User: My target is RuvA, a bacterial Holliday junction branch migration protein: MIWEIEGKVKRKGPTWAILDVNGVGFKVIVPLTTSERLRVGKDFLLYTAMLIRDEKPELYGFSEERERDIFLSLIEIPGIGPRTVISLFSGITVEEFEHAVERGDSSLLSSVKGIGKKKAERIIFELKGKLEKPERGDELAVRALVSLGYKKKEAEEKIRKIRKEKPELGVEELVKEALKG

My starting antibody Fv is: VH: DVQLQESGPSLVKPSQTLSLTCSVTGDSISARSWSWIRKFPGNRLEYMGYVQYDGIARYNPSLKSRISITRDTSKNQYYLDLNSVTTEDTATYYCANNQLDYWGQGTLVTVSA VL: DIVLTQSPATLSVTPGNSVSLSCRASQSIRDRLHWYQQKSHESPRLLIKAASERESGIPSRFSGSGSGTDFTLSINSVETEDFGMYFCQQDLLSIKTFGGGTKLEIK

Predicted complex (target, then binder):
């Protein structure tokens, strides 16, 4: 129901905040990494999910839309509750989480309080191959060359060679350099 | 107003453990995550790791098992222990909150025989 | 591991002129890039957060831009108190990394 809240931060703790929206105070449960971005007295936009727990509505909030979306996917996994996901995103970033899932790195996930080895392996099993990955600059450059007509293997070799010689180039510069040949 | 101050020895012998204390005022250490950063001669900064509000710590892999970050909530302090130091650990050590917007003044630690 | 490459390593400028400092990330870090100033014998000072958000109390002559892999810190009309080291830092990952720094010095 409530999908986003933008308001002034009245108070906060490590994993909760009170946002004032025109005189209405919303208590929002947030990861530590989100709470640390909030400043009392300042406006902030939270991406939210409302859940009914013990016949009470609870509002969970995140600083990024992708965090909220992954939160919703995670709580559908048996044995994974919303507070477990809050603990997860309190300990690691969403980018680290996605990378760990795709690599099968259960050790990183189980380093988070409340997530043991079994839960970490369950999360990886359920989500591997289903998350949108952050794109590396080299991968974006390869895709640009393929869109221009290069075969994927050829594009990968061109980019690998250029990166070896010029490790600092950004995506646009990599593509320009590759086209020189 | 959050304030942090490092304390500890300025000289440590090779193979010993470097132990530093960060004293925090103006906030409870249970309200945030707290970190250690060091600056080597030559102006290179290295993030060493952090301890969360609930006591869980995570470390830079470059330090492997040599590092420990712990805390004492009753004293509002957190600590750095770095084992088996060498002269390459000579640096200015800073404590900071984990967002790195509050820093201590730094303490130079020299590792020398 | 996310590597941040700063250039140039040293930048000499006459006060009153404007400069741009570069930070390039080895992979996309979206807007998770922050800029710090460190003068001799002082602690690092946060200037710009989230690539472009100037920290409270920072003069308007400082501005940040960029996203993804390429980021710029601009200083319009450099003043004598601006000389020192400048570092970029990423927090896309929980183990943060810093760039190698740019020394801004008087020409």
């Amino acid at each position: 129901m409530i999908w986003e809240i933008e308001g002034k931060v009245k108070r906060k703790g490590p994993t909760w905040a009170i946002l004032d929206v025109n005189g209405v105070g919303f208590k929002v449960i947030v990861p530590l990494t989100t709470s640390e971005r909030l400043r009392v007295g300042k406006d902030f936009l939270l991406y939210t999910a409302m859940l009914i727990r013990d016949e009470k509505p609870e509002l969970y909030g995140f600083s990024e839309e992708r965090e909220r979306d992954i939160f919703l996917s995670l709580i559908e996994i048996p044995g994974i509750g919303p507070r477990t996901v809050i603990s997860l995103f309190s300990g690691i970033t969403v980018e680290e989480f996605e990378h760990a899932v795709e690599r099968g790195d259960s050790s990183l996930l189980s380093s988070v309080k409340g997530i043991g080895k079994k839960k970490a392996e369950r999360i990886i099993f359920e989500l591997k191959g289903k998350l949108e990955k952050p794109e590396r600059g080299d991968e974006l450059a390869v895709r640009a060359l393929v869109s221009l007509g290069y075969k994927k293997k050829e594009a990968e070799e061109k980019i690998r060679k250029i990166r070896k010689e010029k490790p600092e180039l950004g995506v646009e510069e990599l593509v320009k350099e590759a086209l020189k040949g | 107003d959050v304030q942090l101050q490092e304390s500890g020895p300025s000289l440590v012998k090779p193979s010993q453990t470097l132990s530093l204390t960060c004293s925090v005022t103006g906030d409870s250490i249970s309200a945030r995550s707290w970190s250690w950063i060091r600056k080597f001669p030559g102006n290179r900064l290295e993030y060493m790791g952090y301890v969360q509000y609930d006591g869980i710590a995570r470390y830079n892999p470059s330090l492997k098992s040599r590092i420990s970050i712990t805390r004492d909530t009753s004293k509002n302090q957190y600590y750095l222990d770095l084992n088996s130091v060498t002269t390459e650990d000579t640096a200015t050590y800073y404590c900071a909150n984990n967002q790195l917007d509050y820093w201590g003044q730094g303490t130079l630690v020299t590792v020398s025989a | 591991d996310i590597v941040l490459t700063q250039s140039p390593a040293t930048l000499s400028v006459t006060p009153g002129n404007s400069v741009s400092l570069s930070c390039r990330a080895s992979q996309s870090i979206r807007d998770r890039l922050h800029w710090y100033q460190q003068k001799s014998h002082e602690s690092p000072r946060l200037l710009i957060k989230a690539a472009s958000e100037r920290e409270s109390g920072i003069p308007s002559r400082f501005s940040g831009s960029g996203s993804g892999t390429d980021f710029t810190l601009s200083i319009n009309s450099v003043e004598t108190e601006d000389f020192g080291m400048y570092f970029c830092q990423q927090d896309l990952l929980s183990i943060k990394t810093f760039g190698g720094g740019t020394k801004l010095e008087i020409k």

Where do they meet?

Model: The site includes a target patch at Pro14, Thr15 and Leu32, the loop around Gly91, acidic Glu36, Glu64, Glu95 and Glu96, and basic Lys12, Arg37 and Arg39. All structures and binding outcomes here are computed, not measured. Numbering runs sequentially along each chain, and residues without a heavy-chain or light-chain label are the target's.

User: What happens with heavy-chain p.Gln99Lys and light-chain p.Leu93Thr?

Model: The CDR-H3 glutamine lies against Glu36 and hydrogen-bonds to its backbone, while the CDR-L3 leucine rests on Glu96. This design scores far below the start, which remains the running best. No reliable pose emerges, so contacts cannot explain the drop.

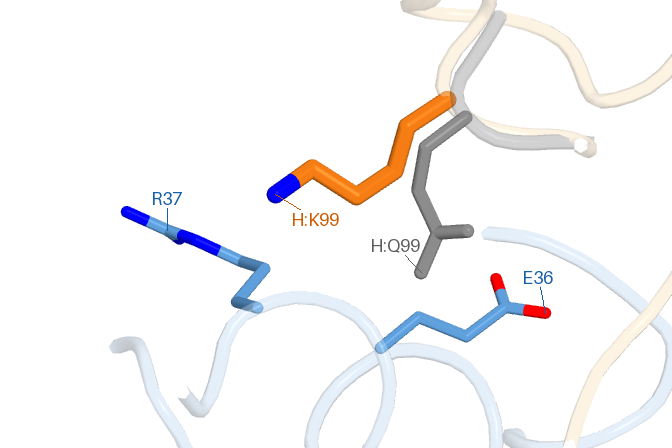
Heavy-chain p.Gln99Lys is shown near Glu36 and Arg37, with the old side chain gray, the new one orange and target residues blue. These views use one predicted model apiece and draw its polar contacts as dashes; the description keeps to bonds found in a majority of the models.

User: And heavy-chain p.Arg58Lys with light-chain p.Leu93Asn?

Model: The CDR-H2 arginine touches Ile92 and hydrogen-bonds to Ser111 and the Gly91 backbone; the leucine meets Glu96. The pair comes out behind. Asparagine still meets Glu96, but lysine holds only Gly91, and heavy-chain Tyr50 loses its hydrogen bond there. Lysine probably cannot span what arginine's broader tip does.

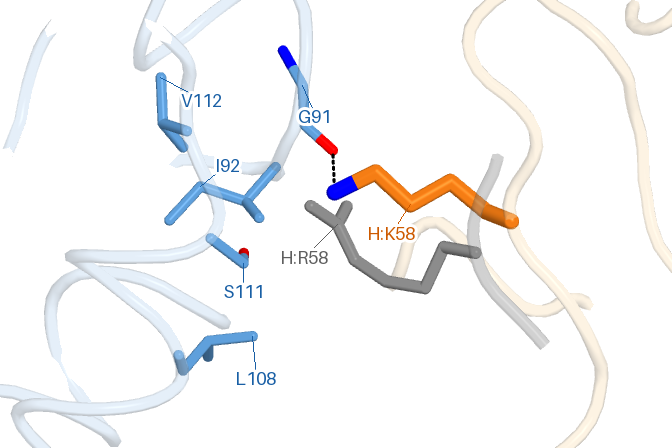
Heavy-chain p.Arg58Lys appears with target Gly91, Ile92 and Ser111.

User: What about heavy-chain p.Ala31Gln and light-chain p.Arg32Lys?

Model: The CDR-H1 alanine grazes Pro14, and the CDR-L1 arginine sits near the similarly charged Arg37. This design scores above the start and becomes the running best. Glutamine settles against Pro14, and lysine, though still near Arg37, forms a salt bridge with Glu64. Heavy-chain Arg32 also gains contact with Glu36. Any of these could contribute.

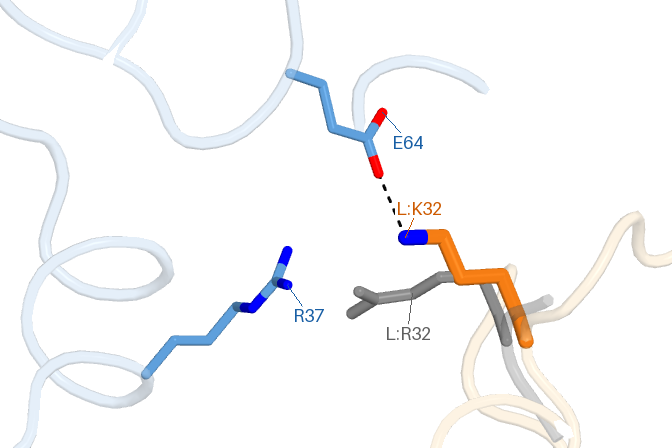
Light-chain p.Arg32Lys appears with target Arg37 and Glu64.

User: How do heavy-chain p.Ser33Leu and light-chain p.Glu55Leu fare?

Model: The CDR-H1 serine's backbone hydrogen-bonds to Glu36, and the CDR-L2 glutamate pairs with Arg39. The change is predicted to weaken binding. Heavy-chain Leu33 keeps that bond and presses against Leu32 and Glu36, but the salt bridge disappears and heavy-chain Tyr53 leaves Thr15. Lost charge pairing or crowding may be responsible.

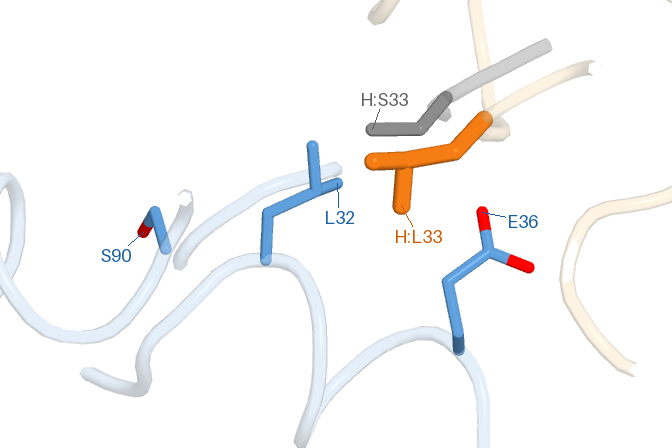
Heavy-chain p.Ser33Leu appears with target Leu32, Glu36 and Ser90.

User: And heavy-chain p.Arg58Glu with light-chain p.Arg30Pro?

Model: In the running best, the heavy-chain arginine touches Ile92 and pairs with Glu96, while the light-chain one, in CDR-L1, bridges Glu64 and Glu95. The design falls far behind and has no dependable pose. Removing both positive charges and adding an acid plausibly suits this acidic surface poorly.

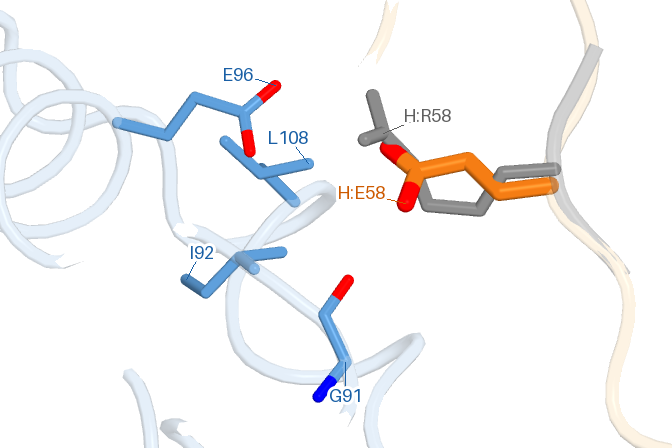
Heavy-chain p.Arg58Glu appears with target Ile92 and Glu96.

User: What of heavy-chain p.Gln52Thr and p.Gln99Met?

Model: The first glutamine, in CDR-H2, touches Leu32 and hydrogen-bonds to the Gly91 backbone; the second rests on Glu36. The design scores about level with the running best, which stays. Threonine only brushes Leu32 and Ser90, methionine lies along Glu36 and Arg37, and heavy-chain Arg32 leaves Glu36. Gains and losses may cancel.

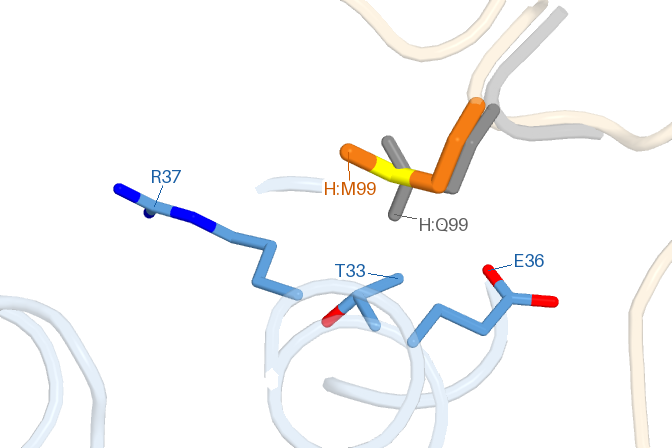
Heavy-chain p.Gln99Met appears with target Thr33, Glu36 and Arg37.

User: How about heavy-chain p.Ser30Gly and p.Ser33Val?

Model: The first CDR-H1 serine skims Pro14, and the second bonds to Glu36 through its backbone. The pair is predicted to weaken binding greatly. There is no trustworthy pose to inspect, though flexible glycine or branched valine might disturb the loop's shape.

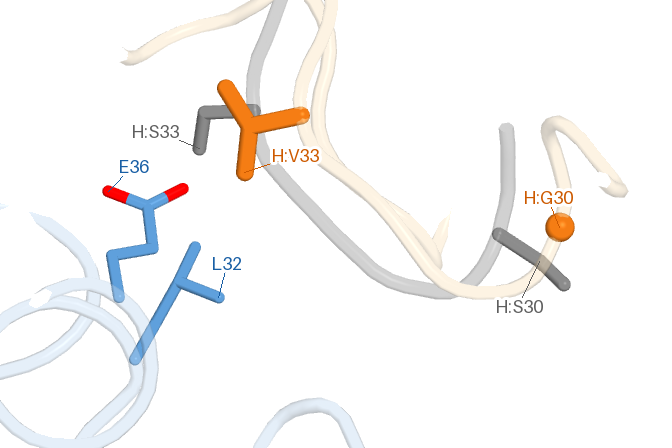
Heavy-chain p.Ser33Val and p.Ser30Gly appear with target Leu32 and Glu36.

User: And heavy-chain p.Gln31Tyr with p.Gln99Glu?

Model: These glutamines rest on Pro14 and Glu36, respectively. The design scores below the running best. Both contacts persist, but the new glutamate puts negative charge beside Glu36, a likely penalty. Heavy-chain Arg32 also loses Glu36, and light-chain Arg30 now lies near positive Arg66.

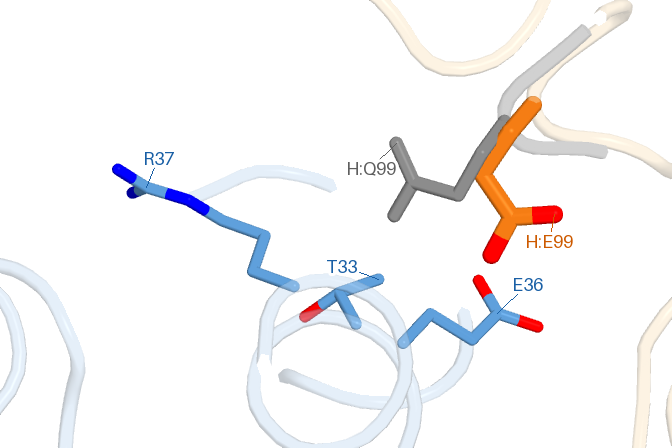
Heavy-chain p.Gln99Glu appears with target Thr33, Glu36 and Arg37.

User: What do heavy-chain p.Tyr50Phe and light-chain p.Leu93Met do?

Model: The CDR-H2 tyrosine hydrogen-bonds to the Gly91 backbone, and the leucine touches Glu96. The design comes out ahead in the prediction, so both replacements carry forward. Phenylalanine, lacking the hydroxyl, only grazes Gly91, while methionine keeps the Glu96 contact. These contacts do not explain the gain, but the hydrogen bond appears dispensable.

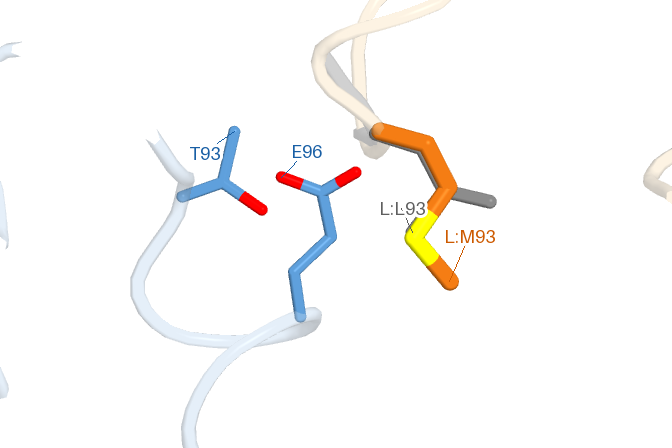
Light-chain p.Leu93Met appears with target Thr93 and Glu96.

User: What about heavy-chain p.Ser33Tyr and light-chain p.Met93His?

Model: The serine has its backbone bond to Glu36, and the methionine lies against Glu96. This design scores far below the running best and cannot be placed reliably on the target. An aromatic ring may not fit in the serine's space, though histidine could also be responsible.

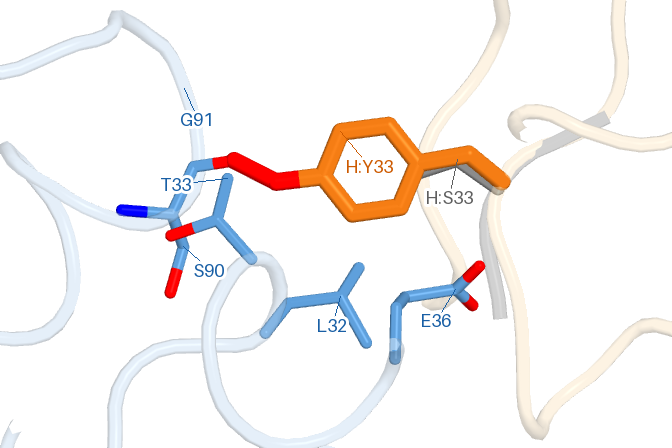
Heavy-chain p.Ser33Tyr appears with target Leu32, Glu36 and Ser90.

User: And heavy-chain p.Asp101Leu with light-chain p.Arg30Asn?

Model: The CDR-H3 aspartate forms a salt bridge with Arg39, as the arginine does with Glu64 and Glu95. The replacements are predicted to weaken binding. Leucine hardly reaches Arg39, asparagine just brushes Glu95, and heavy-chain Arg32 loses Glu36. The missing charge pairs are the likely cost.

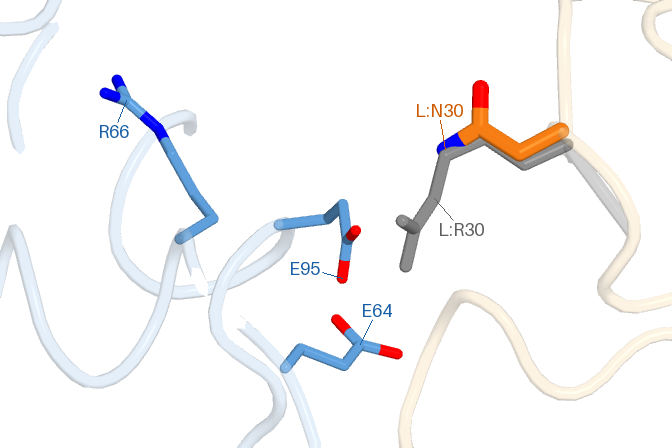
Light-chain p.Arg30Asn appears with target Glu64, Arg66 and Glu95.

User: How do heavy-chain p.Gln31Trp and light-chain p.Arg30Gln compare?

Model: The existing glutamine touches Pro14, and the arginine bridges Glu64 and Glu95. The design comes out behind. Tryptophan covers Gly13 and Pro14, the new glutamine hydrogen-bonds to Glu95, and heavy-chain Arg32 again leaves Glu36. A neutral hydrogen bond seems a poor substitute for the salt bridges.

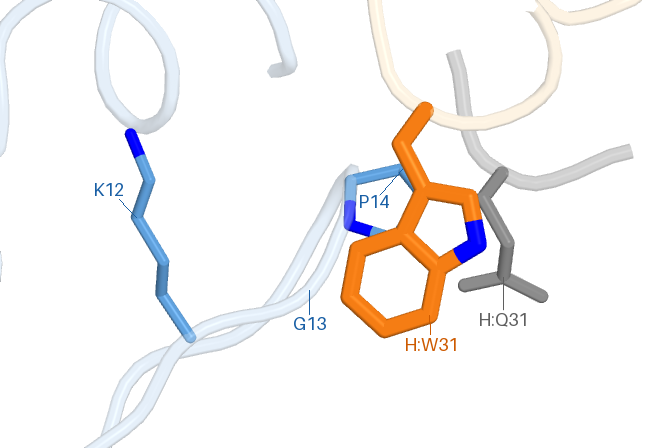
Heavy-chain p.Gln31Trp appears with target Lys12, Gly13 and Pro14.

User: What of heavy-chain p.Arg32Lys and light-chain p.Leu92Thr?

Model: The CDR-H1 arginine touches Glu36 and sits near positive Lys12. The CDR-L3 leucine rests on Glu95, its backbone bonded to Thr93. The pair scores below the running best. Threonine keeps both contacts, but the new lysine scarcely reaches Glu36. That loss, or threonine's smaller nonpolar surface, may outweigh light-chain Lys32 leaving Arg37 and pairing with Glu95.

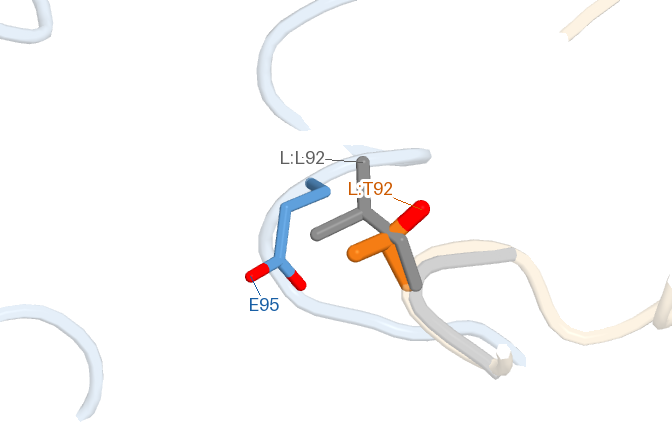
Light-chain p.Leu92Thr appears with target Glu95.

User: And heavy-chain p.Gln99Tyr with light-chain p.Leu92Asn?

Model: Here the glutamine touches Glu36 and bonds to its backbone, while the leucine meets Thr93 and Glu95. The design comes out far behind. Yet tyrosine contacts Glu36 and Arg37 and bonds to the Thr33 backbone, asparagine keeps leucine's contacts, and heavy-chain Asn98 gains a hydrogen bond to Glu36. The contacts leave this drop unexplained.

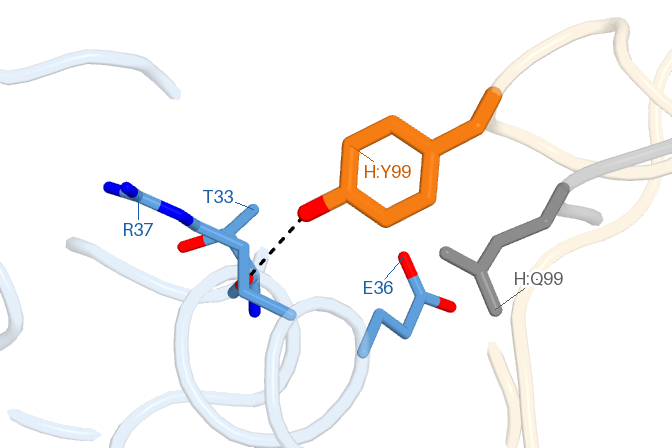
Heavy-chain p.Gln99Tyr appears with target Thr33, Glu36 and Arg37.

User: What happens with heavy-chain p.Ser30Met and p.Arg32Gln?

Model: The serine skims Pro14, and the arginine touches Glu36 while close to Lys12. This design is predicted to strengthen binding and becomes the running best. Methionine likewise only skims Pro14, and heavy-chain Gln31 loses its contact there. The new glutamine keeps Glu36 without putting positive charge near Lys12, so reduced repulsion may help.

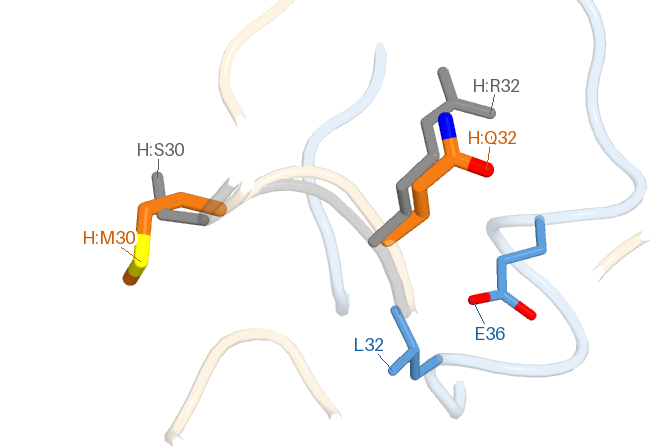
Heavy-chain p.Arg32Gln and p.Ser30Met appear with target Leu32 and Glu36.

User: Which design is best overall?

Model: That one, which scores far above the start with a confidently predicted interface. It carries heavy-chain p.Ser30Met, p.Ala31Gln, p.Arg32Gln and p.Tyr50Phe, plus light-chain p.Arg32Lys and p.Leu93Met.

Its sequence is: VH: DVQLQESGPSLVKPSQTLSLTCSVTGDSIMQQSWSWIRKFPGNRLEYMGFVQYDGIARYNPSLKSRISITRDTSKNQYYLDLNSVTTEDTATYYCANNQLDYWGQGTLVTVSA VL: DIVLTQSPATLSVTPGNSVSLSCRASQSIRDKLHWYQQKSHESPRLLIKAASERESGIPSRFSGSGSGTDFTLSINSVETEDFGMYFCQQDLMSIKTFGGGTKLEIK

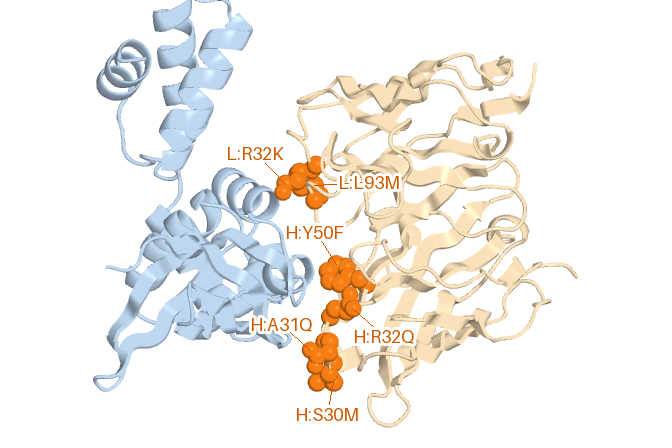
The whole final complex shows the target in pale blue, the binder in pale orange and side chains that differ from the start as orange spheres.

User: What does this target want from a binder?

Model: Every replacement comes paired, so individual preferences are inferences. The predictions favor matched charges: light-chain Arg30 against Glu64 and Glu95, light-chain Lys32 against Glu64, heavy-chain Arg58 against Glu96, and heavy-chain Asp101 against Arg39.

Around Glu36 they favor neutral side chains: heavy-chain Gln32, small heavy-chain Ser33, and flexible heavy-chain Gln99, where methionine seems tolerated. Heavy-chain Tyr53 covers Pro14, Thr15 and Leu32. Nonpolar light-chain Leu92 and Met93 lie against Glu95 and Glu96, respectively, and light-chain Ser94 hydrogen-bonds to Glu96.

They disfavor designs that give up salt bridges, enlarge heavy-chain position 33, put aromatics at heavy-chain 31 or 99, add charge at heavy-chain 99, or make light-chain 92 or 93 polar.